The target is an FMN-binding protein from Cetobacterium, possibly a single domain of it: MRKLNVSLGIILLGSLAFANLNDGEYRAEQDKYDKRGWKVFLDLKVENQKITGAKFDYVNKEGAYKSQDKAYNEKYKEICNVDVPELASHIEKSFIKTQNPEDIDALAGATESIVQFKVLAKAAMKASENKDKSIVLVNVK

The starting design was this 90-residue minibinder: SDAKALGGDPEEFYKIMGGGVRKLFQMGLSKNEKAKNIKVDYRKEAKKIYKKSKELTKNEKNSYEVVDIFIEVSDEFIEEVIKENLGLNQ

Predicted structure:
């Protein structure tokens, strides 16, 4: 029998050292609509003290998502070589993979969105640490 | 940051965005059957778009919205080209 309880202890120690999040769903969003009628937001899902879901997007007053505006994203992609659904997916996947908002892989054309994401992610993670299910309003500027 | 990566230097911005201007015009003109064959001086229009975009972003040095401003300014000039060439000036 090579399976030692030491392996379980190491896993638990690692979890306690890097996971101070409480399970649930949390949201941080921009406190005011920008000049163009959008708010950036992050929805965070925590399961077993780990980030298992993330949704990063922009929403307008009608509840439409920026990532779903096809005409806008065609133009955005011509300028940036990436569009909003692509940069959101990159951010979300990188965040879930690394568990750390500071360790998001750089993506050309997405620098401003990554800066906004870091503000939102820190706020949503703090809410999770405090078991605070209230929507956190932040200034991303 | 993204503004600097997209050519915050005026000359670099123009080099990077000149192709984007042509593509945005082609996309905008193609949406109107009467406009899709309009001949556009893309270099002249790109210069106008850059000058207007630079003016609109001069006090927002961090330029977190530069892409959106560029798109909006581009759409304005595309619409003006369409109006001028189709006799829709009001």
């Amino acid at each position: 029998m090579r399976k030692l309880n030491v392996s379980l202890g190491i896993i638990l120690l690692g979890s306690l050292a890097f996971a101070n999040l409480n399970d649930g769903e949390y949201r941080a969003e921009q406190d005011k609509y920008d000049k163009r009628g959008w708010k950036v937001f992050l929805d965070l899902k925590v399961e077993n003290q780990k980030i298992t879901g993330a949704k990063f997007d922009y929403v307008n007053k009608e509840g439409a998502y920026k990532s779903q505006d096809k005409a806008y994203n065609e133009k955005y992609k011509e300028i940036c070589n990436v569009d909003v659904p692509e940069l959101a997916s990159h951010i979300e996947k990188s965040f879930i993979k690394t568990q750390n908002p500071e360790d998001i892989d750089a993506l050309a054309g997405a620098t401003e969105s990554i800066v906004q994401f870091k503000v939102l992610a820190k706020a949503a993670m703090k809410a999770s640490e405090n078991k605070d299910k209230s929507i956190v309003l932040v200034n991303v500027k | 940051s993204d503004a600097k990566a997209l050519g915050g230097d005026p000359e670099e911005f123009y080099k990077i965005m000149g192709g984007g201007v042509r593509k945005l015009f082609q996309m905008g003109l193609s949406k109107n059957e009467k406009a899709k064959n309009i001949k556009v001086d893309y270099r002249k229009e790109a210069k106008k778009i850059y000058k207007k975009s630079k003016e609109l972003t001069k006090n927002e040095k961090n330029s977190y919205e530069v892409v959106d401003i560029f798109i909006e300014v581009s759409d304005e000039f595309i619409e003006e080209v369409i109006k001028e060439n189709l006799g829709l000036n009001q």

The site centred on a helical stretch of the target, where Tyr72, Tyr76, Ile79 and Cys80 offered a largely nonpolar surface beside the charged Glu74, Lys75 and Glu78. The target also presented the basic Lys35, Arg36 and Lys66, and a loop running into a helix from Gly109 to Ser113. The binder faced this site mainly with helices 2 and 4.

All structures and binding effects here were computed, and nothing was measured. Below, target residues are labelled as such, and all others belong to the binder.

## Design 1: Asp2Asn

Asp2, in helix 1, sat near the like-charged target Glu112. Swapping it for the amide was predicted to be neutral, and the edit was not kept. Asn2 only grazed target Ile79 and Cys80, and the repulsion it removed had probably cost little.

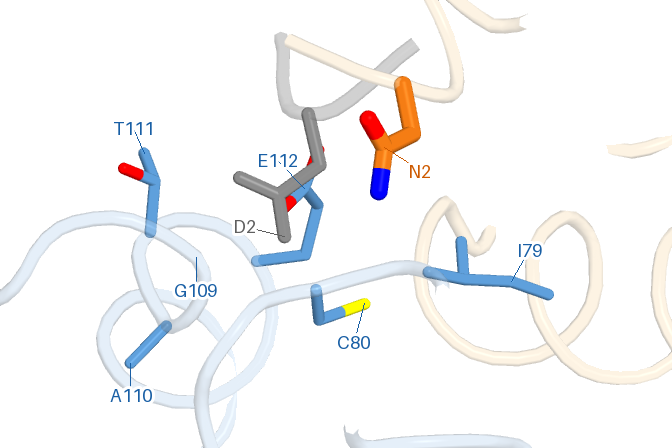
Asp2Asn near target Ile79, Cys80 and Glu112, with the old side chain gray, the new one orange and target residues blue. These views use one predicted model apiece and draw its polar contacts as dashes; the text goes by what most predictions agree on, which may be fewer bonds.

## Design 2: Lys23Ala and Asp68Val

Lys23 in helix 2 rested against target Glu78, while Asp68 in helix 4 formed a salt bridge with target Lys66 and a hydrogen bond with target Tyr72. The pair was predicted to be strongly deleterious, and no reliable complex emerged. Valine can make neither polar interaction, although the shortened residue 23 may share the blame.

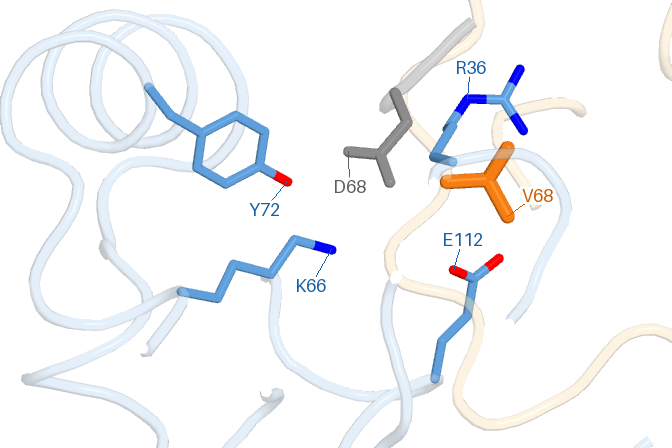
Asp68Val overlaid on the earlier pose, with target Arg36, Lys66 and Tyr72.

## Design 3: Ile71Lys and Asp75Glu

In helix 4, Ile71 lay against target Lys75 and Ile79, and Asp75 paired with that same lysine. These edits were predicted to be highly deleterious, leaving the binding mode uncertain. A positive charge in a nonpolar contact beside a target lysine was a plausible cause, but it was not tested alone.

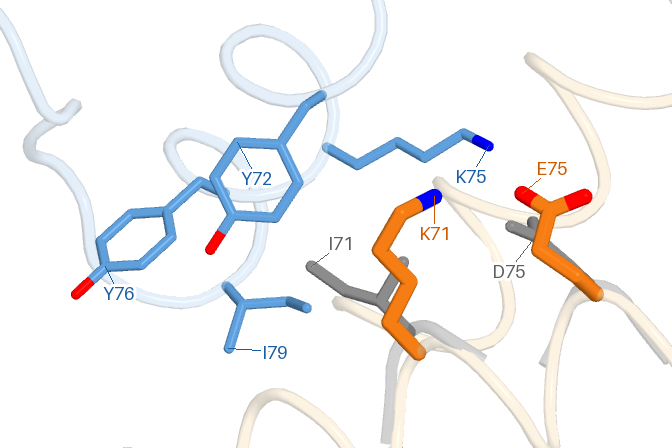
Ile71Lys and Asp75Glu overlaid on the earlier pose, with target Lys75 and Ile79.

## Design 4: Glu65Lys and Glu72Asp

Both helix 4 glutamates formed salt bridges with target Arg36, and Glu65 also paired with target Lys141 while lying near target Asp34. The prediction was strongly deleterious, with no dependable placement of the binder. Reversing a charge beside the arginine seemed the harsher of the two changes.

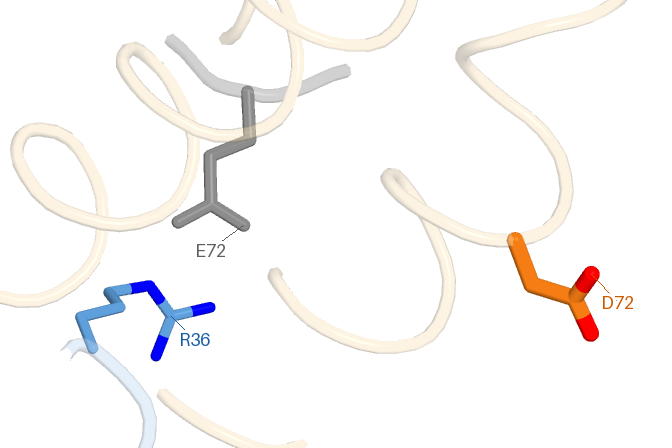
Glu72Asp overlaid on the earlier pose, with target Arg36.

## Design 5: Asp75Asn

This edit removed the charge from Asp75, the partner of target Lys75, while keeping its size. It was predicted to be deleterious, and the pose became uncertain. The salt bridge probably mattered.

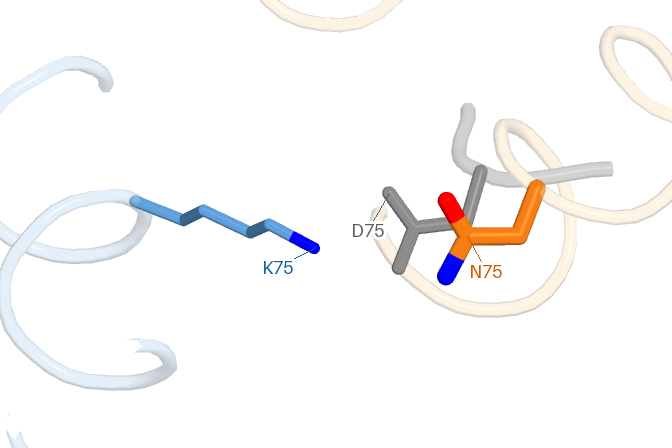
Asp75Asn beside target Lys75.

## Design 6: Glu72Gln

Glu72 both leaned on target Arg36 and paired with its charge. Glutamine was predicted to be neutral and was not adopted. It hydrogen-bonded to the arginine, which apparently made up for the lost salt bridge.

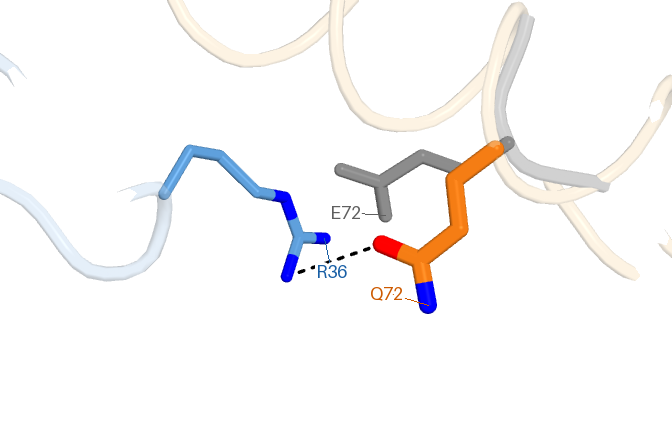
Glu72Gln beside target Arg36.

## Design 7: Asp68Tyr and Glu72Trp

Aromatics replaced Asp68, which had engaged target Lys66 and Tyr72, and Glu72, which had engaged target Arg36. The predicted effect was severely deleterious. No trustworthy complex was available to show whether added bulk or lost charge did more harm.

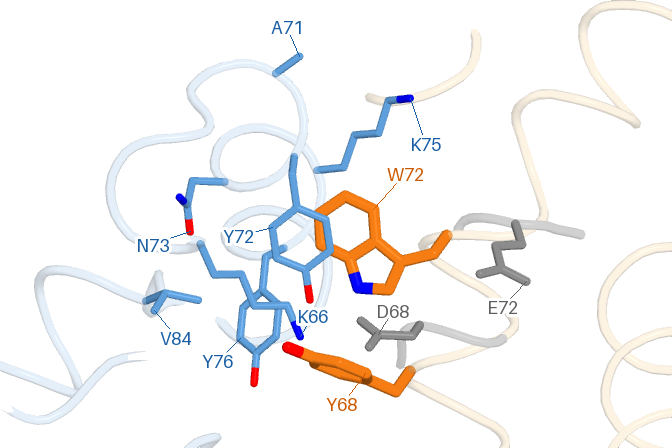
Asp68Tyr and Glu72Trp overlaid on the earlier pose, with target Lys66, Tyr72, Lys75 and Tyr76.

## Design 8: Ile69Glu and Glu72Tyr

Ile69 in helix 4 only brushed target Arg36, the salt-bridge partner of Glu72. Together the edits were predicted to be strongly deleterious, with no settled pose. Tyrosine may have fitted poorly, or losing the isoleucine may have disturbed the binder's own packing.

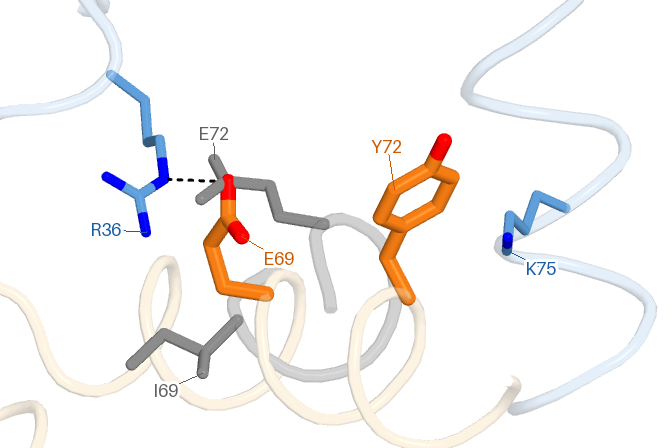
Ile69Glu and Glu72Tyr with target Arg36 and Lys75.

## Design 9: Lys23Glu and Tyr64Glu

Lys23 touched target Glu78, and Tyr64, early in helix 4, lay against target Glu112. Making both acidic was predicted to be deleterious, and the binder could not be placed reliably. Each new glutamate potentially faced a target acid, so either could have been responsible.

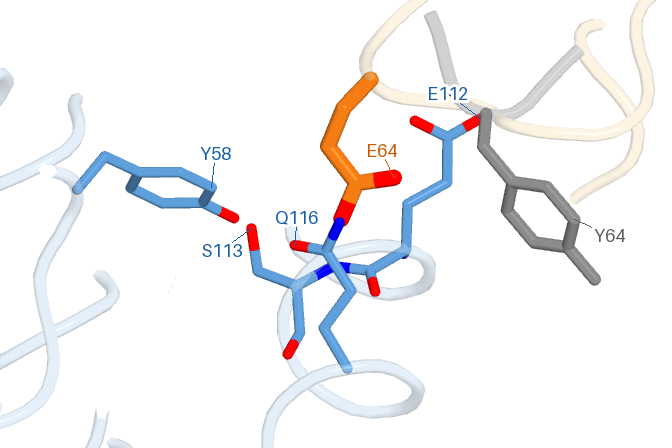
Tyr64Glu overlaid on the earlier pose, with target Tyr58, Glu112 and Ser113.

## Design 10: Tyr64Glu

Here only Tyr64, the ring against target Glu112, was replaced. The edit was predicted to be beneficial, giving a new best design so far. In a shifted pose, Glu64 formed a salt bridge with target Lys66 and a hydrogen bond with target Ser113. Asp68 switched from target Lys66 to target Arg36, and Glu65 gained target Lys35. This polar network likely explained the gain, and the comparison pointed to Lys23Glu as the liability in design 9.

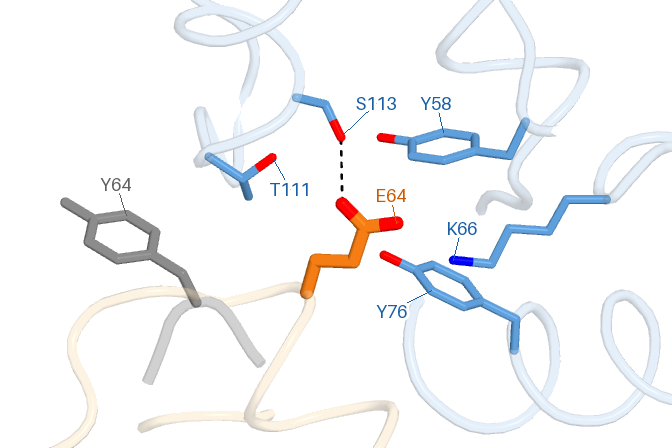
Tyr64Glu with target Lys66, Thr111 and Ser113, the old binder superimposed on the new pose.

## Design 11: Val67Asp and Asp75Trp

With Glu64 carried forward, Val67 in helix 4 nestled among target Tyr76, Ile79 and Cys80, and Asp75 still paired with target Lys75. Replacing both was predicted to be highly deleterious, and no clear pose remained. Burying a carboxylate and removing a salt bridge could each have contributed.

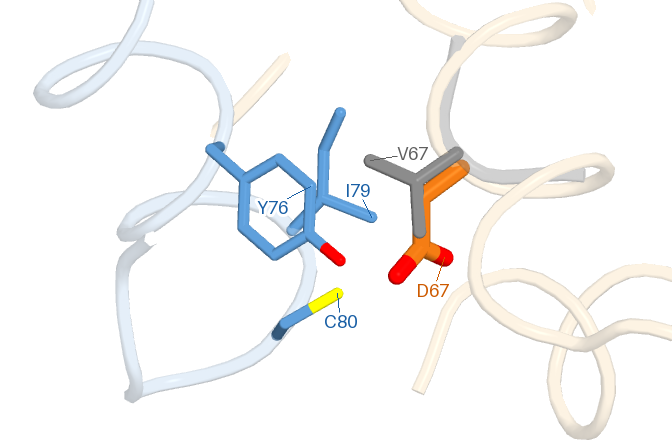
Val67Asp overlaid on the earlier pose, with target Tyr76, Ile79 and Cys80.

## Design 12: Asp68Glu

Asp68 now paired with target Arg36 and hydrogen-bonded to target Tyr72. One extra methylene was predicted to be deleterious. Glu68 kept both interactions and added a salt bridge to target Lys66 as the pose shifted, so the contacts did not explain the loss.

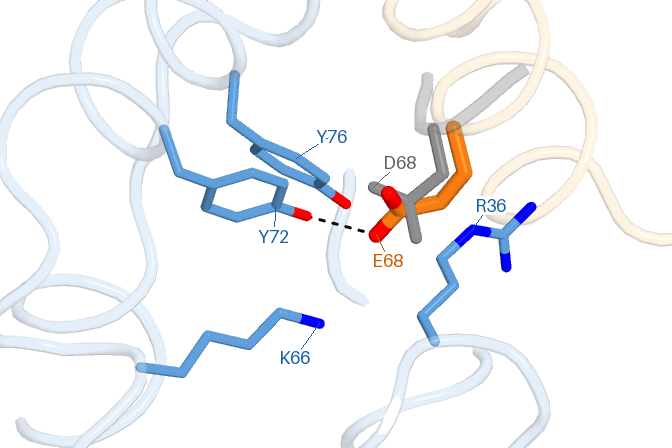
Asp68Glu with target Arg36, Lys66 and Tyr72.

## Design 13: Glu64Lys and Glu65Tyr

Glu64 engaged target Lys66 and Ser113, while Glu65 bridged target Lys35 and Arg36. A strongly deleterious effect was predicted, without a credible complex. Removing two acids and adding a lysine probably clashed with this basic surface.

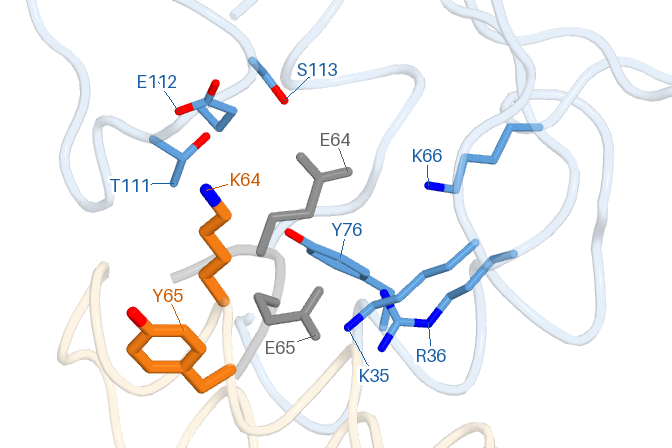
Glu64Lys and Glu65Tyr overlaid on the earlier pose, with target Lys35, Arg36, Lys66 and Ser113.

## Design 14: Glu12Ser and Gly20Thr

In helix 2, Glu12 had no consistent target contact and Gly20 scarcely reached target Glu78. The pair was predicted to be strongly beneficial, and both edits joined the best design so far. Thr20 packed against target Glu78, Lys23 gained a salt bridge to it, and Glu64 settled against target Gly109 and Ala110, although Met17 left target Ile79. Threonine may have filled a gap, but an indirect contribution from Ser12, still without a steady contact, could not be excluded.

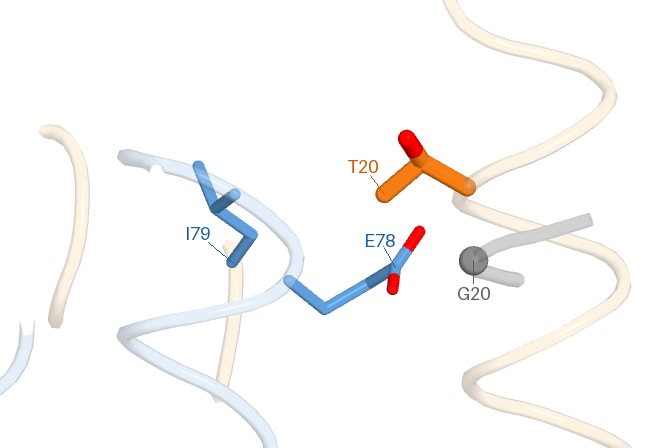
Gly20Thr with target Glu78 and Ile79.

## Design 15: Asp2Leu and Glu72Asp

Asp2 by now lay against target Ile79, and Glu72 still packed and paired with target Arg36. This combination was predicted to be beneficial and was carried forward. Leu2 gave the isoleucine a nonpolar neighbour, a plausible source of the gain, though neither edit was isolated. Asp72 kept its salt bridge, which cast further suspicion on Glu65Lys in design 4. Elsewhere, Glu60 paired with target Lys35 and Lys23 lost its salt bridge.

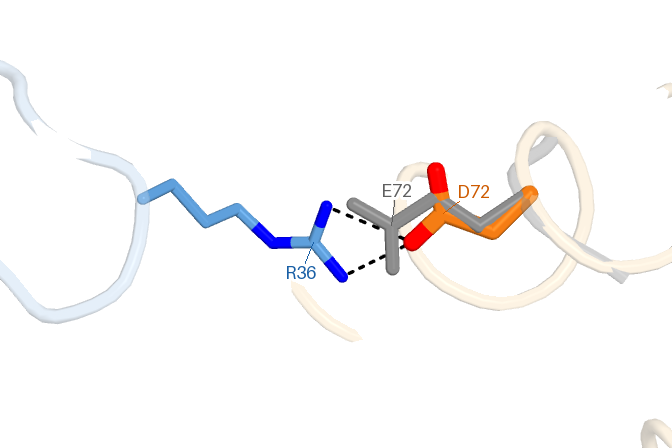
Glu72Asp beside target Arg36.

## Design 16: Glu65Asp and Asp68Gln

Glu65 paired with target Lys35 and Arg36, and Asp68 engaged target Arg36 and Tyr72. These substitutions were predicted to be strongly deleterious. Asp65 lost both salt bridges and sat near target Asp34, while Gln68 hydrogen-bonded to target Lys66 but had no charge to offer. Thr20 and Glu64 lost hydrogen bonds too. Weaker pairing with the target's basic loop was the likely cost.

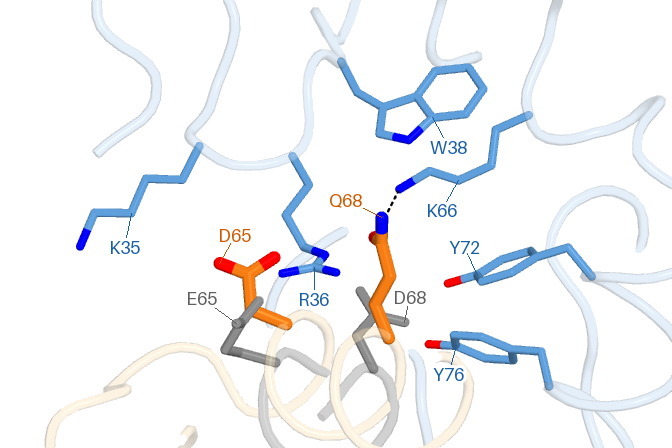
Glu65Asp and Asp68Gln with target Lys35, Arg36, Lys66 and Tyr72.

## Design 17: Lys61Arg and Glu64Val

Lys61, in a loop, just skimmed target Glu112. Glu64 had come to hydrogen-bond with the backbone of target Thr111, Glu112 and Ser113, plus the serine side chain. The edits were predicted to be severely deleterious, leaving no convincing pose. Valine cannot cap the start of a helix as a carboxylate can, which made it the likelier cause.

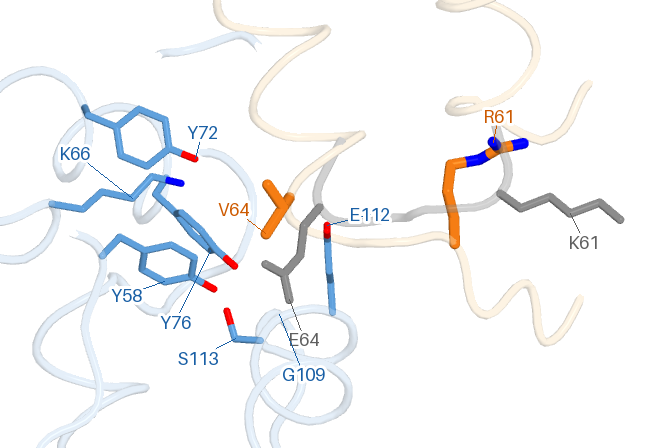
Lys61Arg and Glu64Val with target Gly109, Glu112 and Ser113.

## Design 18: Met27His and Asp68Trp

Met27 in helix 2 lay across target Glu74 and Glu78, and Asp68 sat against target Arg36 and Tyr72. The prediction was strongly deleterious, and the complex was unresolved. Tryptophan probably crowded a position suited to a small acid, though the histidine's share was unknown.

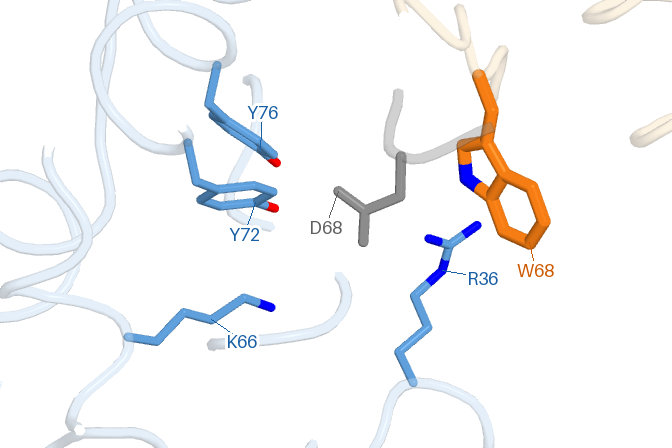
Asp68Trp overlaid on the earlier pose, with target Arg36, Lys66 and Tyr72.

## Design 19: Lys23Arg

Lys23 rested on target Glu78 without a salt bridge. Arginine was predicted to be neutral, so lysine stayed. Arg23 did pair with the glutamate, but Glu65 lost its packing against target Arg36, and the two changes may have cancelled.

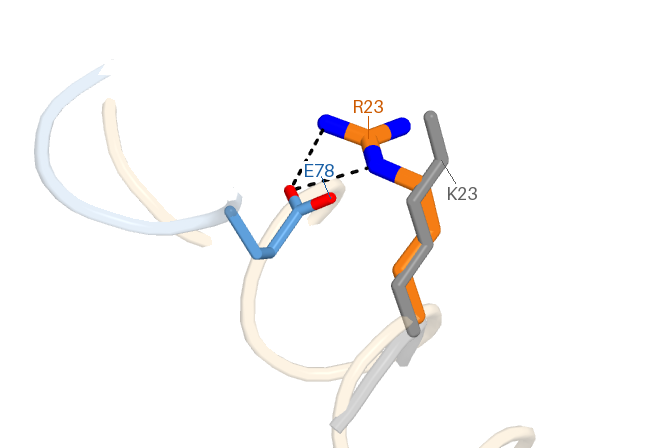
Lys23Arg beside target Glu78.

## The resulting binder

Design 15 was the best overall, with predicted binding far better than the start's. It carried Asp2Leu, Glu12Ser, Gly20Thr, Tyr64Glu and Glu72Asp: SLAKALGGDPESFYKIMGGTVRKLFQMGLSKNEKAKNIKVDYRKEAKKIYKKSKELTKNEKNSEEVVDIFIDVSDEFIEEVIKENLGLNQ

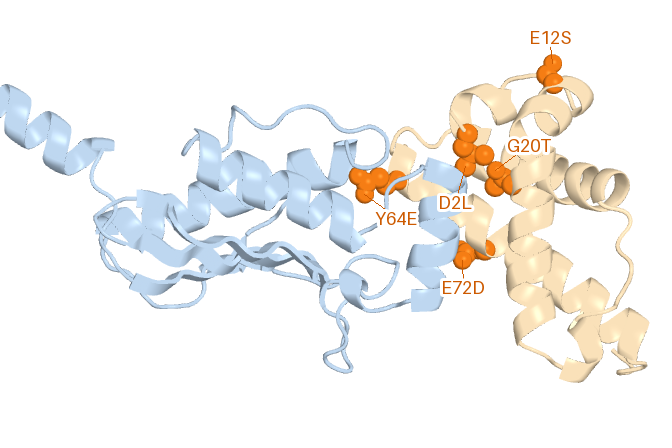
The whole final complex, with the target pale blue, the binder pale orange and side chains that differ from the start as orange spheres.

The predictions favored a nonpolar patch of Leu2, Leu24, Val67, Phe70 and Ile71 around target Ile79, with Thr20, Met27 and a lysine or arginine at 23 against target Glu78. Alongside it they favored acids on helix 4: Glu64 capping the target helix at Thr111 to Ser113, Glu65 reaching target Lys35 and Arg36, Asp68 meeting target Arg36 and Tyr72, and Asp75 pairing with target Lys75. Position 72 accepted glutamate, glutamine or aspartate.

The clearest things to avoid were lengthening Asp68, neutralizing Asp75 and placing an acid at 23. On the weaker evidence of paired edits, the predictions also disfavored charges at 67 or 71, aromatics at 68, 72 or 75, and giving up the glutamate at 64 or 65.